Scientist: The target is a nuclear transport factor 2 family protein from Nitrospirota, possibly just one domain of it: MRERDVQAIGTRRGARVGWRTVFGIVAVAMMAQVSSAPAVVHVLPDMTVTRDSGTVTGGKAVRADPTLQEVLAAFDRAERALEKQDLSSLMQFYAPGYNYHGLHVEDVQRIWGEVFEHYRTLSSTHLFSEMKIVRAEDGLRVELTCTGGLYGADVQSGARITLDSWFQEVHYLVRDRQGWRFLGNRGDAPRSAPFSSSPHHPLF

The starting nanobody, numbered sequentially along its chain, is: EVQLVESGGGLVQAGGSLRLSCAASGSISDILYIGWYRQAPGKQRVVVASILDNGVTGYSNSVKGRFTISRDNAKNTVYLQMNSLKPEDTAVYYCWLLLFSSEGYWGQGTQVTVSS

A model of the two together, with the target as the first chain:
Amino acid sequence: MRERDVQAIGTRRGARVGWRTVFGIVAVAMMAQVSSAPAVVHVLPDMTVTRDSGTVTGGKAVRADPTLQEVLAAFDRAERALEKQDLSSLMQFYAPGYNYHGLHVEDVQRIWGEVFEHYRTLSSTHLFSEMKIVRAEDGLRVELTCTGGLYGADVQSGARITLDSWFQEVHYLVRDRQGWRFLGNRGDAPRSAPFSSSPHHPLF
Amino acid sequence: EVQLVESGGGLVQAGGSLRLSCAASGSISDILYIGWYRQAPGKQRVVVASILDNGVTGYSNSVKGRFTISRDNAKNTVYLQMNSLKPEDTAVYYCWLLLFSSEGYWGQGTQVTVSS
């Protein structure tokens, strides 16, 4: 496991810094929130990686898995885009064929736009406990079991809230020329209206 | 720098209850995740219950409805209330604590044995 950038950009703060992703222009406004953020993408201690050749469980072997490293890097890039509210970069995380119960890339972009309008100081946490690497007709896919949450501060009230949270939900990813892309999630659509302008199910 | 001590295990008859505790000491700040894990003989250590920093809980299907995870921040202690115990719940139970710094800590484990 070589992906140190998750921790470098995470929430580990306090340093004097040429605040990179934290643009100097907004630096004054961000002195209260930014600093160093803690790492937000983690591998749980019972994590497994499964391939045709078998399953590897826990420890250094799992964290050193090259496919897991690439997936961690993709989530880290998406988290940095989320923290900056950089919609264009965040949408690069999604595969063109993204489909979750009829939501497509354009719908996800609209929903993130609504989230960016109503919330600030966005962050997420991703805790991975299983990765299955499978062959499909369109190439290599990953089924990634994740526990986590999406958080933000309401612009009108200032209240810090949980926008979404999940336990052992399965993310689908596909690999293309530009890396690993989010393709959807397992499971049924929630009965409430996650397909409206309000954020609901984890879009990560 | 963080130490975890589990307690409350023991021998109990099927249908009974136990409450496990995981007491944390040391520099305990910015806890992201606490999980109760169990390891039955010959099996892998797997999660049974978890609690996130925002209080949201999760449970494996095998314990859902019977086990409850909770946290007392004043005591830096996490509990696992285990009701309607079955012989299949026999295992060593461990707590695992993850800080936002990505530092993770295991307890030493406590044996739970459920007799029929």

Colleague: Every structure and outcome here comes from a computational model, and none is confirmed by experiment.

Scientist: What does S101→G do in the nanobody's CDR3, where the serine only grazes target Q7?

Colleague: It is predicted to destabilize the complex greatly. The glycine makes no lasting contact, and the nanobody docks differently. With so little contact to lose, the cause may be a more flexible loop.

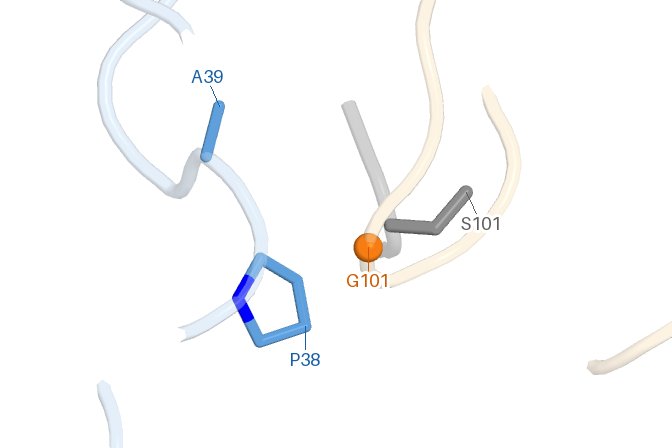
S101→G near target P38 and A39, with the old binder overlaid on the new pose; old side chains are gray, new ones orange and target residues blue. Here and below, any dashes link polar atoms that lie close in one sampled model; the text goes by what most predictions agree on, which may be fewer bonds.

Scientist: Next come Y33→F, G58→Y and S101→N together. Y33 in CDR1 rests against target L44 and L127, while G58 and S101 just brush target F167 and Q7.

Colleague: That design ranks far lower. The model cannot place it reliably, so there are no new contacts to interpret, and no single mutation can be blamed.

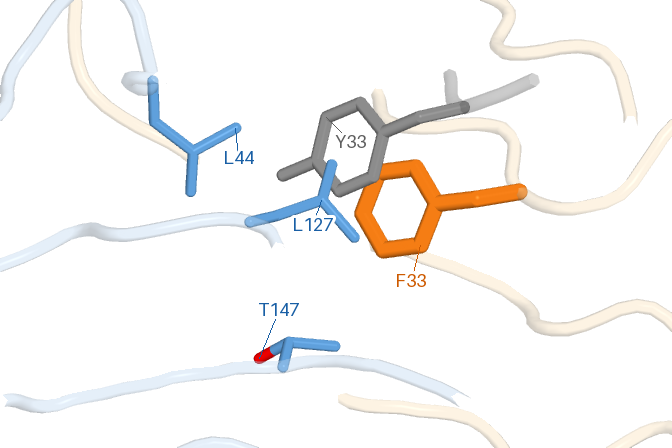
Y33→F with target L44, L127 and T147.

Scientist: And L99→Y? That CDR3 leucine has no consistent partner on the target.

Colleague: It is expected to hurt. The tyrosine finds no partner either, and binder S102 loses its hydrogen bond to target H42. The larger ring may disturb the loop that presents S102.

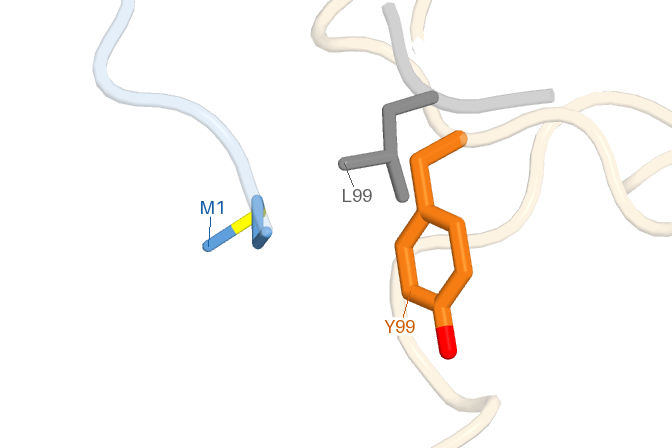
L99→Y with target M1.

Scientist: In CDR2, L52 lies against target G148. What happens with L52→V?

Colleague: Predicted affinity decreases sharply. The pose shifts, and the valine only skims target T147 and Y151. Glycine has no side chain to offer, so a partner must reach the strand itself, and valine is probably too short.

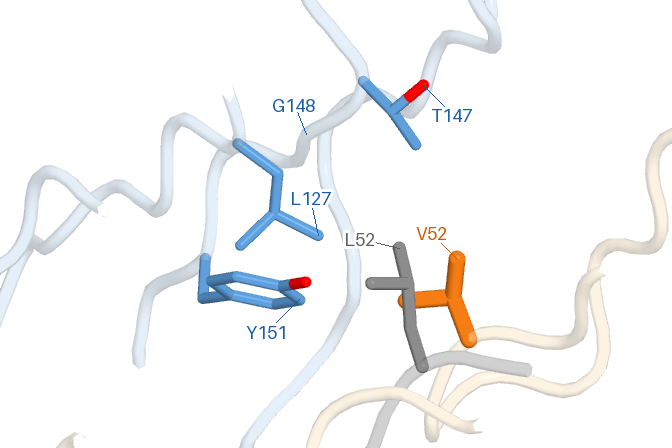
L52→V with target L127, T147, G148 and Y151.

Scientist: Its neighbor D53 lightly touches target Y151. How does D53→P fare?

Colleague: It is inferior by the score. Proline keeps that faint contact, but the bond from binder S102 to target H42 disappears. Proline's rigid backbone could alter how the loops sit, though the link is uncertain.

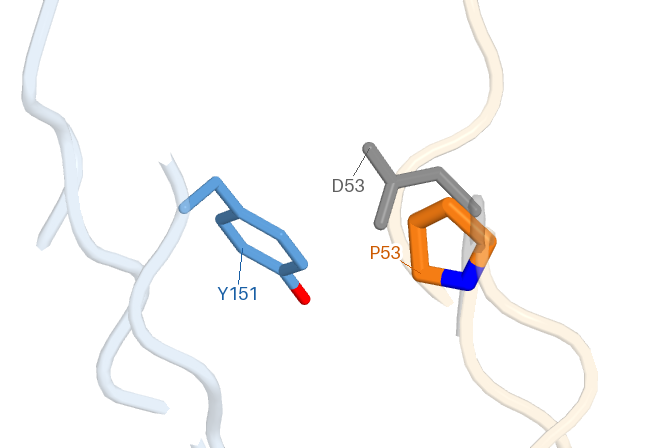
D53→P with target Y151.

Scientist: What about Y59→K, where the tyrosine is at the fringe of target F167?

Colleague: This ranks lower. Lysine makes the same marginal contact, so the contacts do not explain the drop.

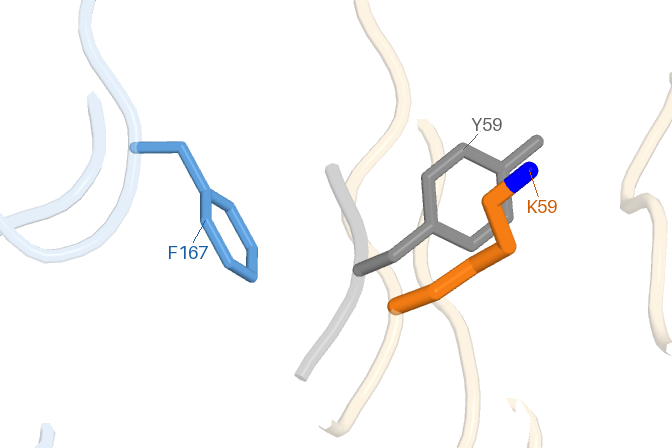
Y59→K with target F167.

Scientist: Suppose the leucine against target G148 becomes an aromatic, L52→F.

Colleague: That is expected to hurt badly. The ring covers target L127, T147 and G148, but binder L32 loses its hold on target H42. Extra bulk seems to come at the expense of neighboring contacts. The starting design is still the running best.

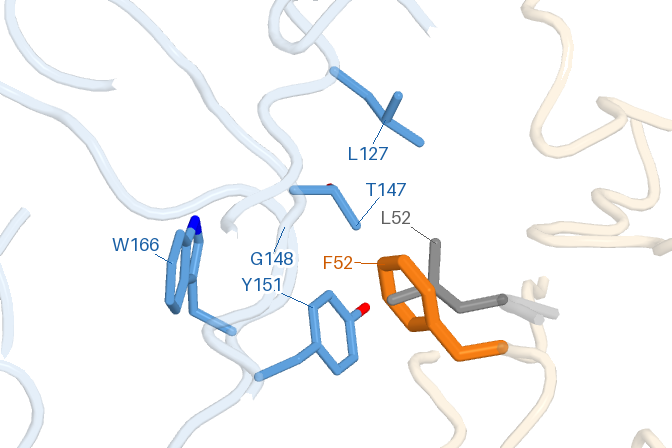
L52→F with target L127, T147, G148, Y151 and W166.

Scientist: W96 in CDR3 sits against target L44 and P45. What does W96→N give?

Colleague: Predicted affinity increases, and this becomes the running best. Asparagine keeps only P45, and the nanobody shifts. Binder L32 moves from target T125 to L127, framework V47 meets target F167 and Q168, and framework Y37 leaves target P45 and D46. The benefit may come from that repositioning more than from the asparagine itself.

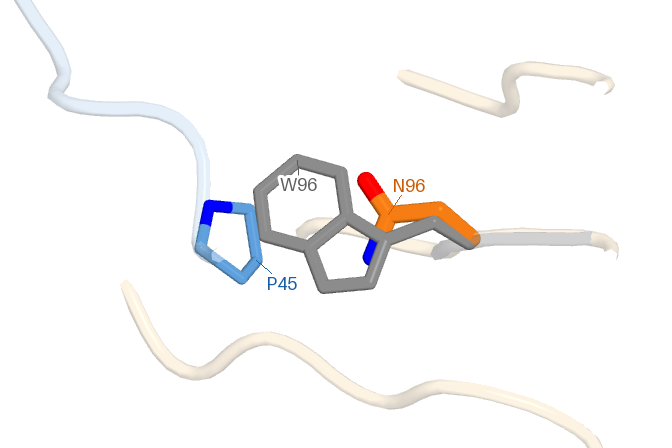
W96→N with target P45, the old binder overlaid on the new pose.

Scientist: In that design, binder V56 leans on target T162. What if we add V56→A?

Colleague: It is predicted to destabilize the complex. Alanine scarcely reaches target S165, and the pose moves again. In this setting, the valine's packing is probably worth keeping.

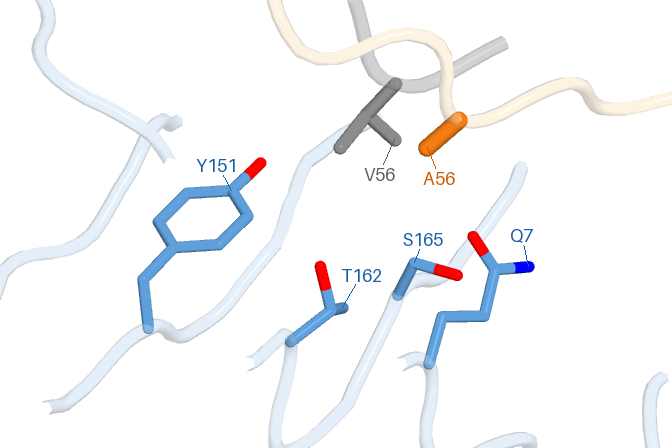
V56→A with target Q7, Y151, T162 and S165.

Scientist: The next step combines N54→G, V56→A and the reversion N96→W. The old residues rest on target Y151, T162 and P45, respectively.

Colleague: The combination is superior by the score and takes over as the running best. The pose shifts, with W96 back on target L44 and P45. Binder Y37 regains target P45 and D46, and L32 returns to target T125, while L32's contact with L127 and V47's with F167 and Q168 go. G54 only grazes target Y151 and T162, as A56 does S165.

Perhaps a trimmed CDR2 lets the tryptophan seat better, but no mutation can take sole credit. V56→A alone is unfavorable in the previous step, so context appears to matter.

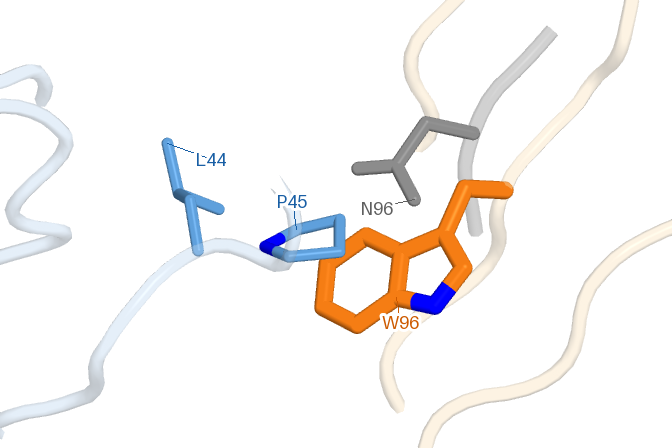
N96→W with target L44 and P45.

Scientist: From there, what about L32→V? This CDR1 leucine contacts target H42 and T125.

Colleague: Predicted affinity is essentially unchanged, so the running best keeps leucine. Valine holds T125 without H42, suggesting that this particular contact with H42 is dispensable.

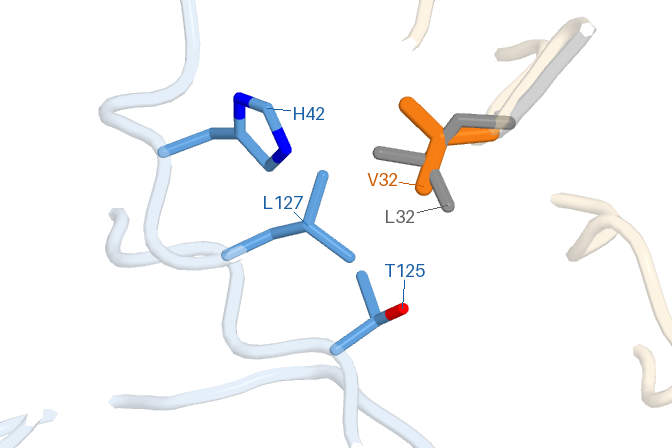
L32→V with target H42, T125 and L127.

Scientist: Now L32→F, L52→F and L98→Y. L32 lies on target H42 and T125, L52 on target G148, and L98 on target H42.

Colleague: Together they rank lower. In a shifted pose, F32 spreads over target T125, L127, T147 and G148, while F52 meets T147 and F167. Y98 touches target V41 and L127 and hydrogen-bonds to the backbone of V41 and H126. Binder Y37 and V47 add contacts with target D46, and A56 with target F167, but S102 loses its bond to H42. The rings may crowd out the earlier fit despite these additions.

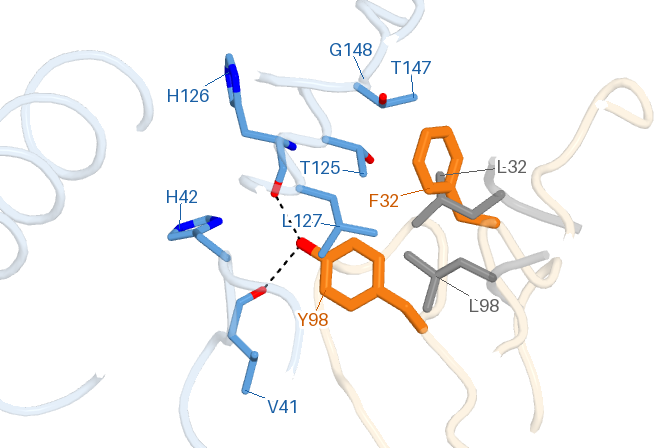
L32→F and L98→Y with target V41, H42, T125, H126, L127, T147 and G148.

Scientist: How about W96→M, L98→W and S102→L in CDR3? W96 covers target L44 and P45, L98 contacts target H42, and S102 hydrogen-bonds to it.

Colleague: They are predicted to destabilize the complex severely. M96 and W98 both settle on P45, and L102 touches H42 but has no hydroxyl to bond with it. As the pose shifts, binder Y37 leaves target P45 and D46. New contacts from binder L32, V47 and D53 to target V40, F167 and T125, respectively, apparently cannot compensate.

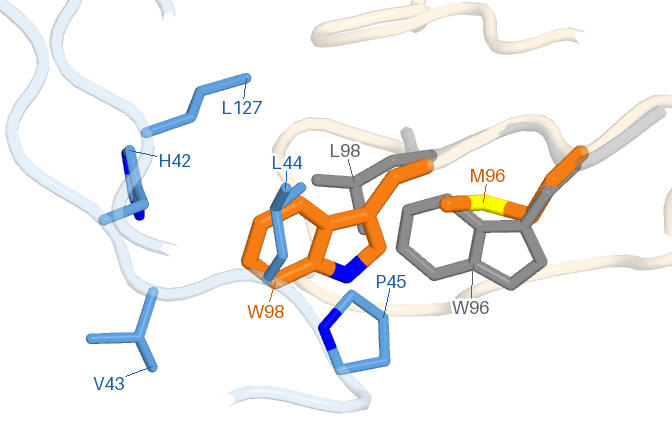
L98→W and W96→M with target H42, V43, L44, P45 and L127, the old binder overlaid on the new pose.

Scientist: Consider L32→I, Y33→I and G54→D. L32 sits on target H42 and T125, Y33 spans target L44 and L127, and G54 brushes target Y151 and T162.

Colleague: The result is far inferior by the score. I32 keeps just T125 and I33 just L127, while D54 meets T162 and hydrogen-bonds to target S165. The nanobody moves, bringing its Q44, V47 and F100 to target T57, D46 and Y151, respectively. Binder L52 comes off target G148, and the S102 bond to H42 breaks. Those losses plausibly outweigh the gains, though the mutations cannot be separated.

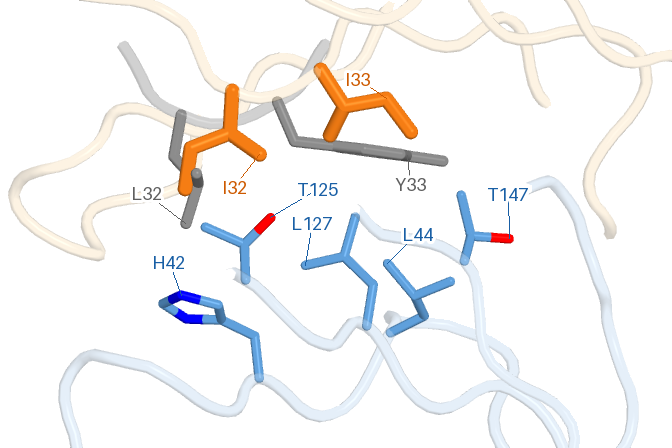
L32→I and Y33→I with target H42, L44, T125, L127 and T147.

Scientist: What of L32→V, F100→Q and S102→E? L32 contacts target H42 and T125, F100 lies on target P38, and S102 bonds to target H42.

Colleague: They rank about level with the running best, which stays. V32 only skims target H42, T125 and L127. Q100 hydrogen-bonds to the backbone of target A39, and E102 rests against that alanine. These new loop contacts may offset the lost ones, so the bond to H42 looks replaceable.

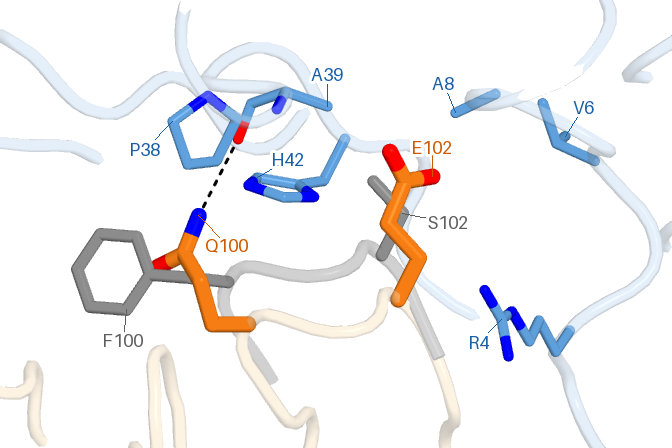
S102→E and F100→Q with target R4, V6, A8, P38, A39 and H42.

Scientist: And Y33→D alone, replacing the ring between target L44 and L127?

Colleague: Predicted affinity decreases steeply. Aspartate touches only L127, and the pose slides, taking binder Y37 off target P45 and D46. Binder R45 forms a salt bridge with target D46, and V47 reaches target F167 and Q168. Still, a short, charged side chain is probably a poor match for the leucines that the ring covered.

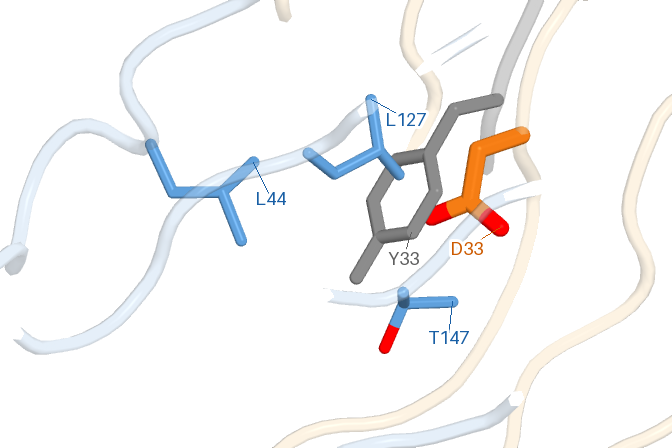
Y33→D with target L44, L127 and T147.

Scientist: What does L52→E do at the contact with target G148?

Colleague: It is expected to hurt. With a shift in pose, glutamate lies on G148 and hydrogen-bonds to target Y151 and the backbone of G148 and G149. Those bonds may not repay the cost of taking a charge out of water. Along with valine and phenylalanine, this suggests that both size and nonpolar character matter here.

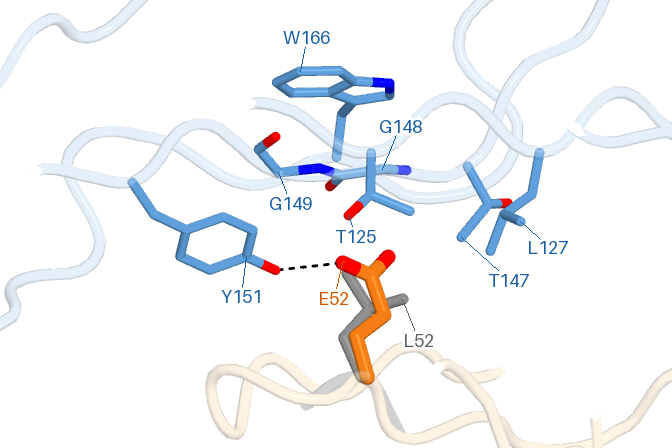
L52→E with target T125, L127, T147, G148, G149, Y151 and W166.

Scientist: Which design comes out best overall?

Colleague: The one carrying N54→G and V56→A, with W96 restored. It ranks far higher than the start, and its interface is confidently predicted. Its sequence is: EVQLVESGGGLVQAGGSLRLSCAASGSISDILYIGWYRQAPGKQRVVVASILDGGATGYSNSVKGRFTISRDNAKNTVYLQMNSLKPEDTAVYYCWLLLFSSEGYWGQGTQVTVSS

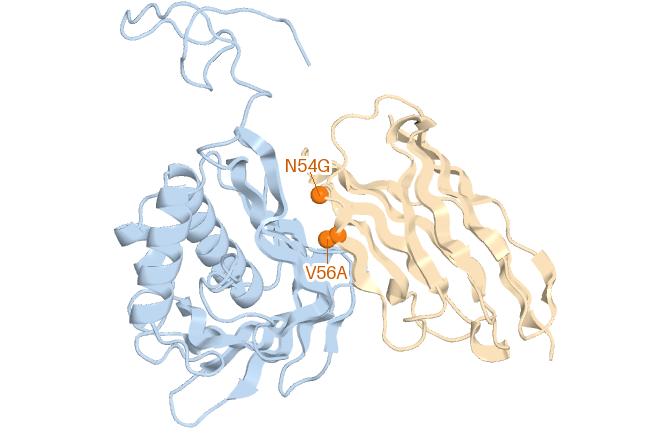
The final complex, with the target pale blue, the binder pale orange and side chains that differ from the start as orange spheres.

Scientist: So what does this target want from a binder?

Colleague: The predictions favor aromatic cover for target L44, P45 and L127, supplied by binder Y33 and W96, with framework Y37 and W106 also on P45 and Y37 reaching D46. Position 96 depends on context, since asparagine ranks higher with the original CDR2. At binder position 52 they favor leucine, a medium nonpolar side chain against target G148, and at 54 and 56, glycine and alanine together when W96 is present.

Binder L32, L98 and S102 surround target H42, and F100 rests on target P38. There is some freedom here: valine is tolerated at 32, including alongside polar replacements at 100 and 102 that engage target A39.

The predictions argue against a charge at 33, a shorter, bulkier or charged residue at 52, and several added rings at once. Loop residues with little contact, such as D53, L99 and S101, also call for care, and extra contacts alone do not mean higher predicted affinity.